# A minibinder against a Bacillota riboflavin kinase domain-containing protein

The starting design, a 91-residue minibinder, lay against a riboflavin kinase domain-containing protein from Bacillota.

Target: MGDQVELSGRVATGRGIAGPATGLAWFRAAMRELWGFEPAPGTLNVIAEGDWREVHRLLLSAGTVLVPPSPDVCCSLMVPARLGRAGRAVSAVLFRPLVHGYAPAQLEFLAPVRLRDALQLQDGDVVTVTLQDAPPARKWFAAAALSDGPVGPGREPSG

Starting design: MSAIERFLKQFEDIFELLVYALKNAKIYYRKGSSDEDKSELKKRFAKSIADYEEYDLKAEIKESGEPPFTEEELDEFVERMKKYFEERLRE

Predicted complex (target, then binder):
């Protein structure tokens, strides 16, 4: 089941919900266990200029669900991502909160580095976004506690 | 097929995906989670995604502007899609 979504988007300063979460201990621990990295502070916001409905379909069909400790906070869906610009590409994680009124075309990305710095981005710059349900490149997430093979919900990974 | 039926049919695949997501969710469980904890997380996900998709669907239909719908027609559409969703969940 190797679905892939590829689209363009423009970098924006947005009302990202995940940005403040990058400083929370439970969130950082979850990201470390799921993806093998602790996120750099903040998120990169990108406004999709392609078929954002395909992004939604991928998230529903293959997304990893994160449930916060507080029952008053919405769940979220995550998929592996790659962001490209000017011949460079960086691995990231798309993060979508399941909250009422979240803009359909808004994409938030998490990474162990500040993506604006890594890709030298300013608002309005165009990036290529590739999303997939396959495991991310091992190099980017080499310390990930989660693997796609022997580790299912009933087989908890070490650490 | 009427214009309204054609319009409504385009949302059918989203409800199929909701059923799939609920049945096949890849929920992150912290190390040492009990079966009771995992059951609670599944319930919270199901509620979160149902609230999210029901609201976004209504908003999307209203924003499309075509065909124009009354509030009663939108409510009937949502109820029909909920029944479709429930039938698919029954396995």
């Amino acid at each position: 089941m190797g679905d892939q979504v590829e689209l363009s988007g423009r970098v924006a300063t947005g009302r990202g919900i995940a940005g403040p979460a990058t400083g929370l201990a439970w969130f950082r621990a979850a990201m470390r266990e799921l993806w093998g990295f602790e996120p750099a502070p903040g998120t990169l916001n990108v406004i999709a200029e392609g078929d954002w409905r395909e992004v939604h379909r991928l998230l529903l069909s293959a997304g990893t669900v994160l449930v916060p400790p507080s029952p008053d906070v919405c769940c979220s869906l995550m998929v592996p991502a790659r962001l490209g610009r000017a011949g460079r590409a960086v691995s990231a994680v798309l993060f979508r909160p399941l909250v009422h009124g979240y803009a359909p075309a808004q994409l938030e990305f998490l990474a162990p580095v500040r993506l604006r710095d890594a890709l030298q981005l300013q608002d309005g710059d165009v990036v290529t976004v590739t999303l997939q349900d396959a495991p991310p490149a091992r190099k980017w997430f080499a310390a990930a506690a989660l693997s796609d093979g022997p580790v299912g919900p009933g087989r908890e990974p070490s650490g | 097929m009427s214009a309204i039926e054609r319009f409504l049919k385009q949302f059918e695949d989203i409800f199929e995906l909701l059923v799939y997501a609920l049945k096949n969710a890849k929920i992150y469980y912290r190390k040492g989670s009990s079966d009771e904890d995992k059951s609670e997380l599944k319930k919270r996900f199901a509620k979160s995604i149902a609230d999210y998709e029901e609201y976004d669907l209504k908003a999307e239909i209203k924003e499309s502007g075509e065909p124009p719908f009354t509030e009663e027609e939108l409510d009937e559409f949502v109820e029909r899609m909920k029944k479709y969703f429930e039938e698919r969940l029954r396995e």

The binder's first helix rested on the target helix bearing R57 and L60, and its short strand paired with the target's backbone at V65. Its second helix crossed the target's C75, L77 and L98. All structures and binding effects described here were computed, not measured.

Each step edited the binder, starting from the best design so far, the parent.

## 1. A25L and I49L

Engineered into the starting design, A25L and I49L tightened predicted binding. The loop alanine had only grazed the target's V65, whereas leucine also reached L60, S61, A62 and G63. Binder position 49 touched the target's L98 either way. Added burial at position 25 seemed the likelier cause, though neither edit was tested alone. Both were carried forward.

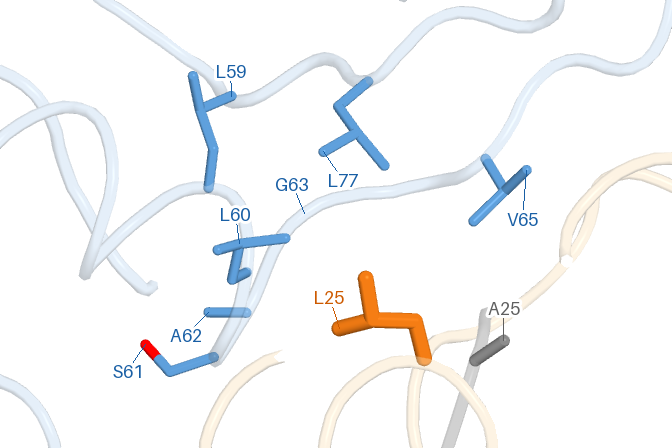
Binder edit A25L beside target L60, G63 and V65, with the old side chain gray, the new one orange and target residues blue. In every panel, a dashed line is a polar contact in that particular model; some don't hold up in repeat predictions, and the text doesn't count them.

## 2. Y28G, F45L and S48D

With Y28G, F45L and S48D present, the predicted hold loosened sharply. No reliable pose emerged. In the parent, Y28 had covered the target's A30, L34 and L66 and hydrogen-bonded to E33, while binder F45 and S48 met the target's L77 and C75, respectively. Trimming two aromatics plausibly removed too much packing. The parent stayed.

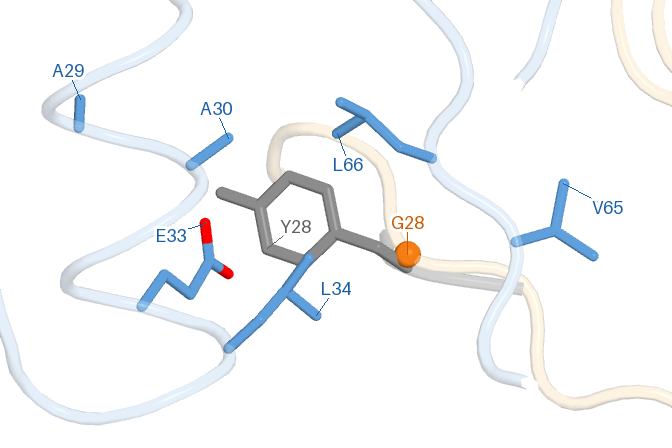
Binder edit Y28G near target A30, E33, L34 and L66.

## 3. K26I, Y28M and R44Y

Introducing K26I, Y28M and R44Y greatly decreased predicted affinity. The complex could not be modelled with confidence. Methionine lacked the hydroxyl that Y28 had offered the target's E33, and tyrosine was unlikely to reproduce R44's hydrogen bonds to the target backbone at P68 and S70. Either loss might have mattered, and the variant was dropped.

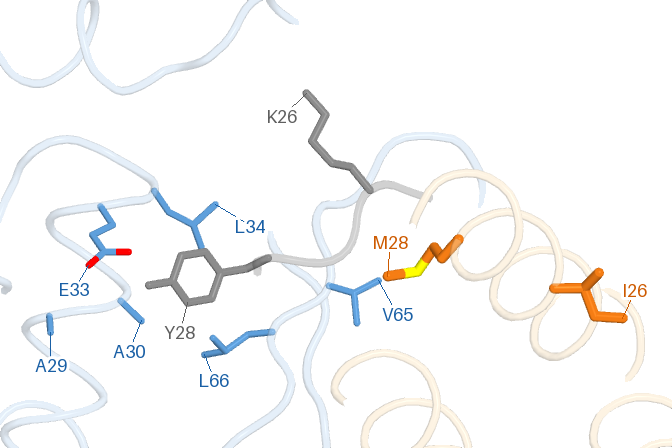
Binder edits Y28M and K26I, laid onto the earlier design's pose, near target E33, L34 and V65.

## 4. K26P, K47R and S48N

Under K26P, K47R and S48N, computed affinity moved upward. Proline kept the backbone pairing with the target's V65 and added contact with T64. Asparagine retained serine's hydrogen bond to the target's C75 backbone and reached that of L98 too. Binder position 47 had no persistent partner either way, while binder D51 gained a hydrogen bond to the target's H100. All three edits entered the parent.

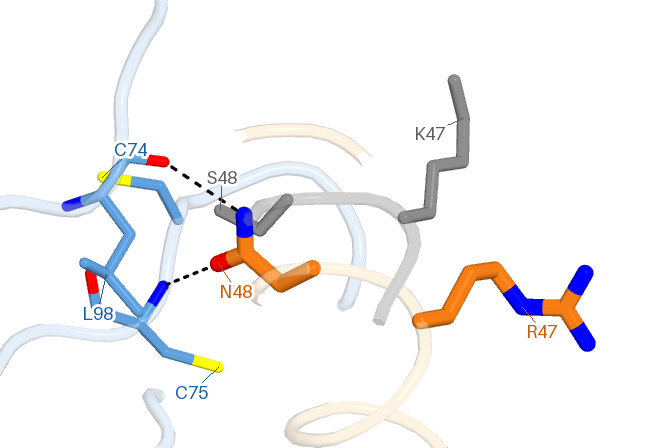
Binder edits S48N and K47R, with target C74, C75 and L98.

## 5. L25N, Y28L, R30V and Y55G

In the variant with L25N, Y28L, R30V and Y55G, predicted recognition was much poorer. Its placement was uncertain, so I could only infer from the parent. Asparagine put a polar group against the target's L60 and V65, leucine could not hydrogen-bond to E33, and glycine removed the ring lying on H100 and G101. None of the edits was kept.

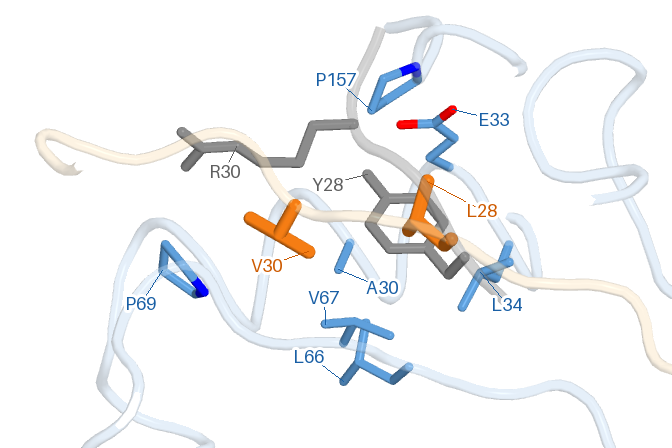
Binder edits Y28L and R30V near target E33, L34, V67 and P69.

## 6. A21Q, Y28L and F45L

A21Q, Y28L and F45L made what was predicted to be a far worse binder. Again there was no trustworthy pose. Glutamine may have crowded the target's L60, while the leucines gave up the hydrogen bond to its E33 and the aromatic ring against its L77 and L98. The parent stood.

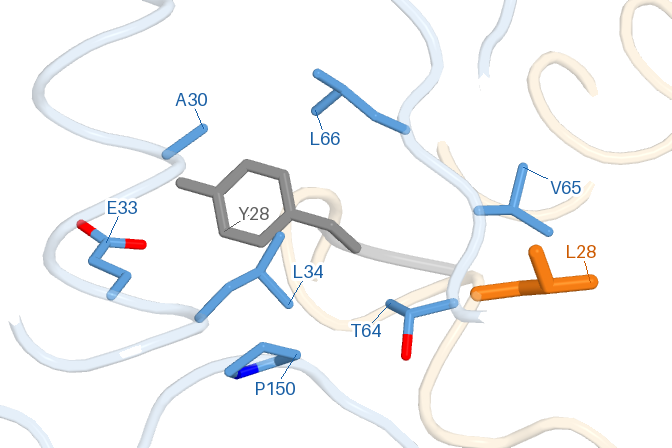
Binder edit Y28L, laid onto the earlier design's pose, near target E33, L34 and L66.

## 7. L18S, Y28K, R30V and D56A

Built into the parent, L18S, Y28K, R30V and D56A strengthened modelled binding. Lysine still lay along the target's L34 and L66, but now formed a salt bridge with E33. Like tyrosine, and unlike glycine, methionine or leucine, it offered that glutamate a polar partner, which may explain its acceptance.

Binder R30 had only brushed the target's P69; valine nestled against W26, P68 and P69. Backbone hydrogen bonds from binder K28 and V30 to the target's V67 extended the strand pairing. Binder A56 found new contact with the target's W52 and P104, while binder S18 largely withdrew from the target's L60.

Elsewhere, binder Q10 and F11 engaged the target's R53, and F11 also its W52, although the hydrogen bonds to its L98 and H100 from step 4 disappeared. No single edit could be credited, and all four were carried forward.

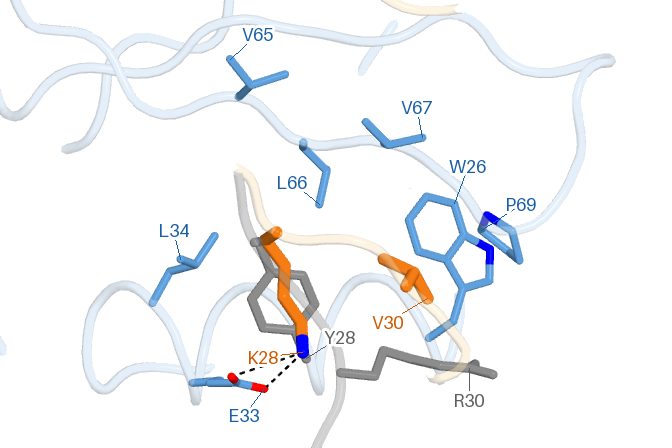
Binder edits Y28K and R30V beside target W26, E33, V67 and P69.

## 8. R44I and A56E

Once R44I and A56E were present, the computed hold loosened. Isoleucine lost arginine's hydrogen bonds to the target's P68 and S70 backbone and scarcely reached C75. Glutamate lost alanine's snug contact with the target's W52 and P104, suggesting, as the original aspartate had, that an acid fitted poorly there. The parent was retained.

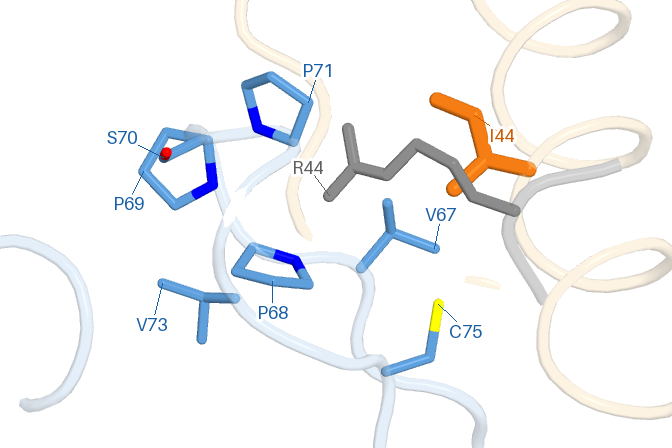
Binder edit R44I beside target P68, S70, P71 and C75.

## 9. D51Q and Y52E

Introducing D51Q and Y52E cut predicted affinity substantially. Binder position 51 remained marginal, near the target's H100. Binder Y52 had hydrogen-bonded to the target's R96 and rested against H56, L98 and Y102. Glutamate formed a salt bridge with R96 but lost H56 and Y102, so charge pairing apparently could not replace the ring. Both edits were discarded.

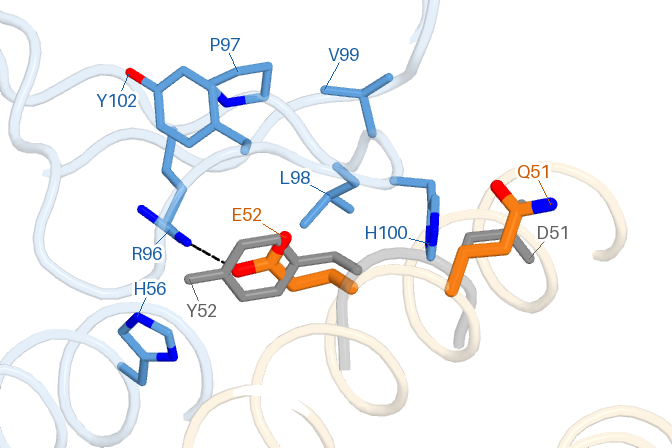
Binder edits Y52E and D51Q near target H56, R96, L98 and H100.

## 10. L25M and F45L

Under L25M and F45L, predicted affinity fell. Methionine kept the target's L60 and V65 but lost A62 and G63. Leucine at binder position 45 still touched the target's V65 and C75 but fell short of L77 and L98. Both edits were hydrophobic, suggesting that shape and reach mattered too. The parent was unchanged.

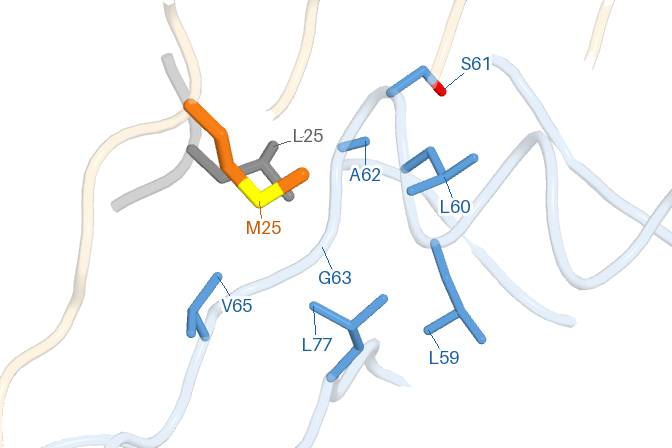
Binder edit L25M beside target L60, A62, G63 and V65.

## 11. Q10W, Y29V, L49W and Y52L

With Q10W, Y29V, L49W and Y52L, modelled recognition was far poorer. Both tryptophans added contacts, position 10 with the target's W52 and position 49 with its H56 and L77, and binder V29 still touched the target's V67. However, the hydrogen bonds to the target's R53 and R96 vanished, and binder L52 missed the target's H56 and Y102. The added bulk apparently did not compensate, and the variant was dropped.

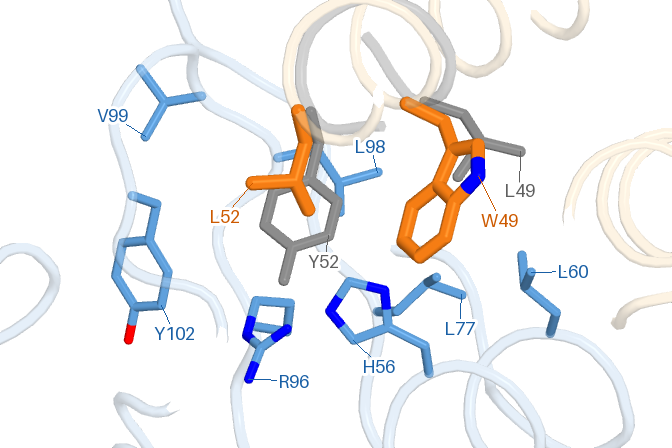
Binder edits Y52L and L49W among target H56, L77, R96 and L98.

## 12. F11Y and F45D

F11Y and F45D gave a much worse binder, by prediction. No dependable pose was found. Placing a carboxylate among the target's V65, C75, L77 and L98 would probably be costly, although the hydroxyl added near its W52 and R53 could also have contributed. Neither edit survived.

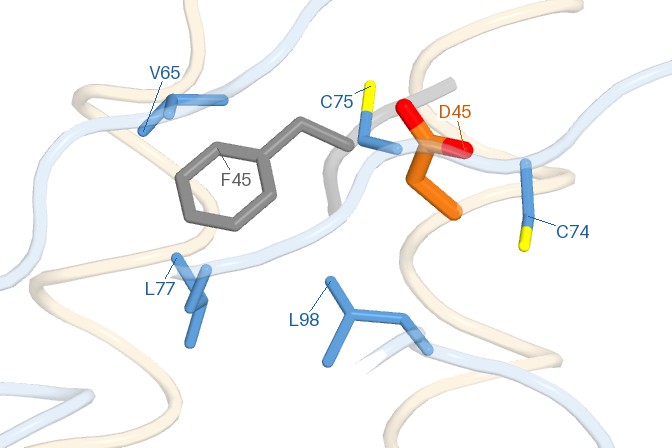
Binder edit F45D near target V65, C75, L77 and L98.

## 13. L17F and L25Q

Engineered into the parent, L17F and L25Q loosened predicted binding. Phenylalanine kept the target's R57 and L60 and added S61. Glutamine hydrogen-bonded to the backbone of the target's L60 but lost leucine's packing against L60, A62 and G63. That trade was probably unfavorable, and the parent stayed.

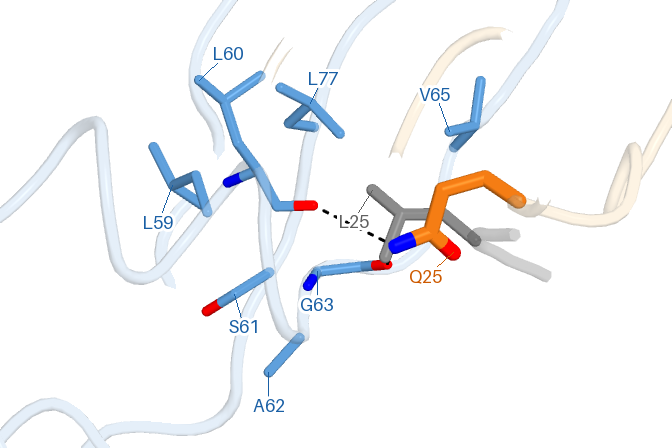
Binder edit L25Q beside target L60, G63 and V65.

## 14. A21Y and Y55I

With A21Y and Y55I in place, the predicted hold weakened greatly. Tyrosine reached past the target's L60 to V65, L77 and the G63 backbone, but binder L25 lost the target's L60 and A62, as though displaced. Binder I55 kept the target's H100 but lost G101 and Y102. Both edits were set aside.

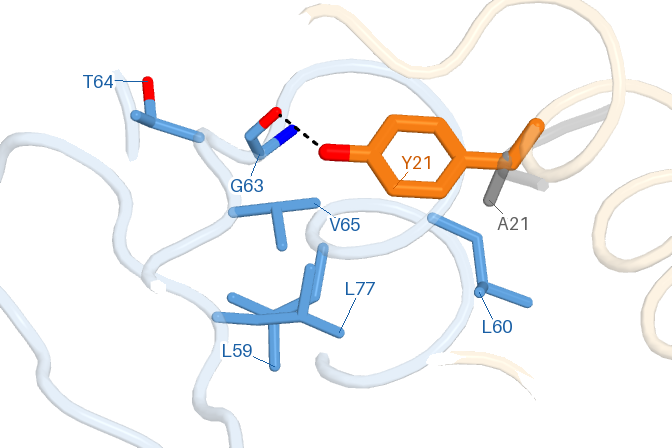
Binder edit A21Y among target L60, G63, V65 and L77.

## 15. I14L, L17F, I27A and E53D

Introducing I14L, L17F, I27A and E53D sharply decreased computed affinity. The binder shifted, with its L14 leaving the target's W52 and R53 for L60, and its F17 again adding the target's S61. The shortened binder residues A27 and D53 lost the target's V65 and H56, respectively. The contacts did not reveal which edit caused the shift. The parent was kept.

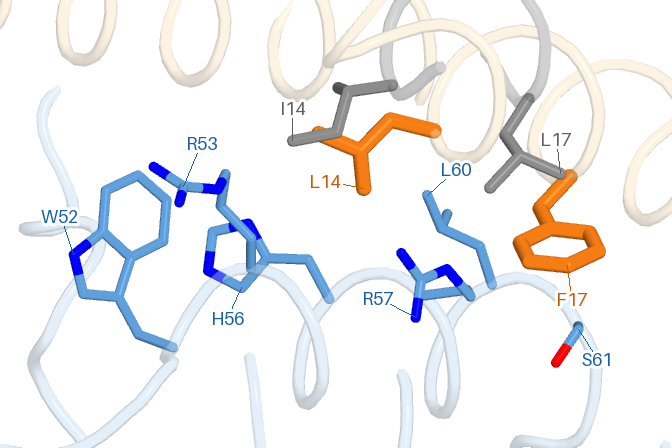
Binder edits I14L and L17F along target W52, H56, R57 and L60.

## What this target wants from a binder

The best design came from step 7 and was predicted to bind far better than the start. It carried L18S, A25L, K26P, Y28K, R30V, K47R, S48N, I49L and D56A.

Final design: MSAIERFLKQFEDIFELSVYALKNLPIKYVKGSSDEDKSELKKRFARNLADYEEYALKAEIKESGEPPFTEEELDEFVERMKKYFEERLRE

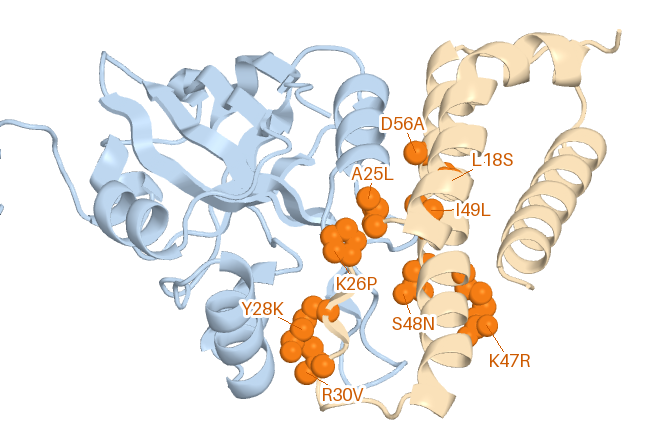
The final complex, with the target pale blue, the binder pale orange and side chains that differ from the start as orange spheres.

Since edits always came in groups, these preferences are inferences. The predictions favored a binder strand paired with the target's V65 and V67, with leucine at binder position 25, a polar partner for the target's E33 at position 28, and valine at position 30.

On the binder's second helix, they favored phenylalanine at 45 for the hydrophobic patch around the target's L77 and L98, and tyrosines at 52 and 55 for broad packing. Arginine at 44 and asparagine at 48 suited the target's exposed loop backbone, and a small side chain at 56 suited its W52 and P104. On the first helix, binder F11, I14 and L17 covered the target helix, with Q10 and D13 meeting its arginines.

The predictions argued against shrinking the binder's aromatics at 45, 52 and 55, putting polar groups at 25 or 45, enlarging 21, or leaving the target's E33 without a partner.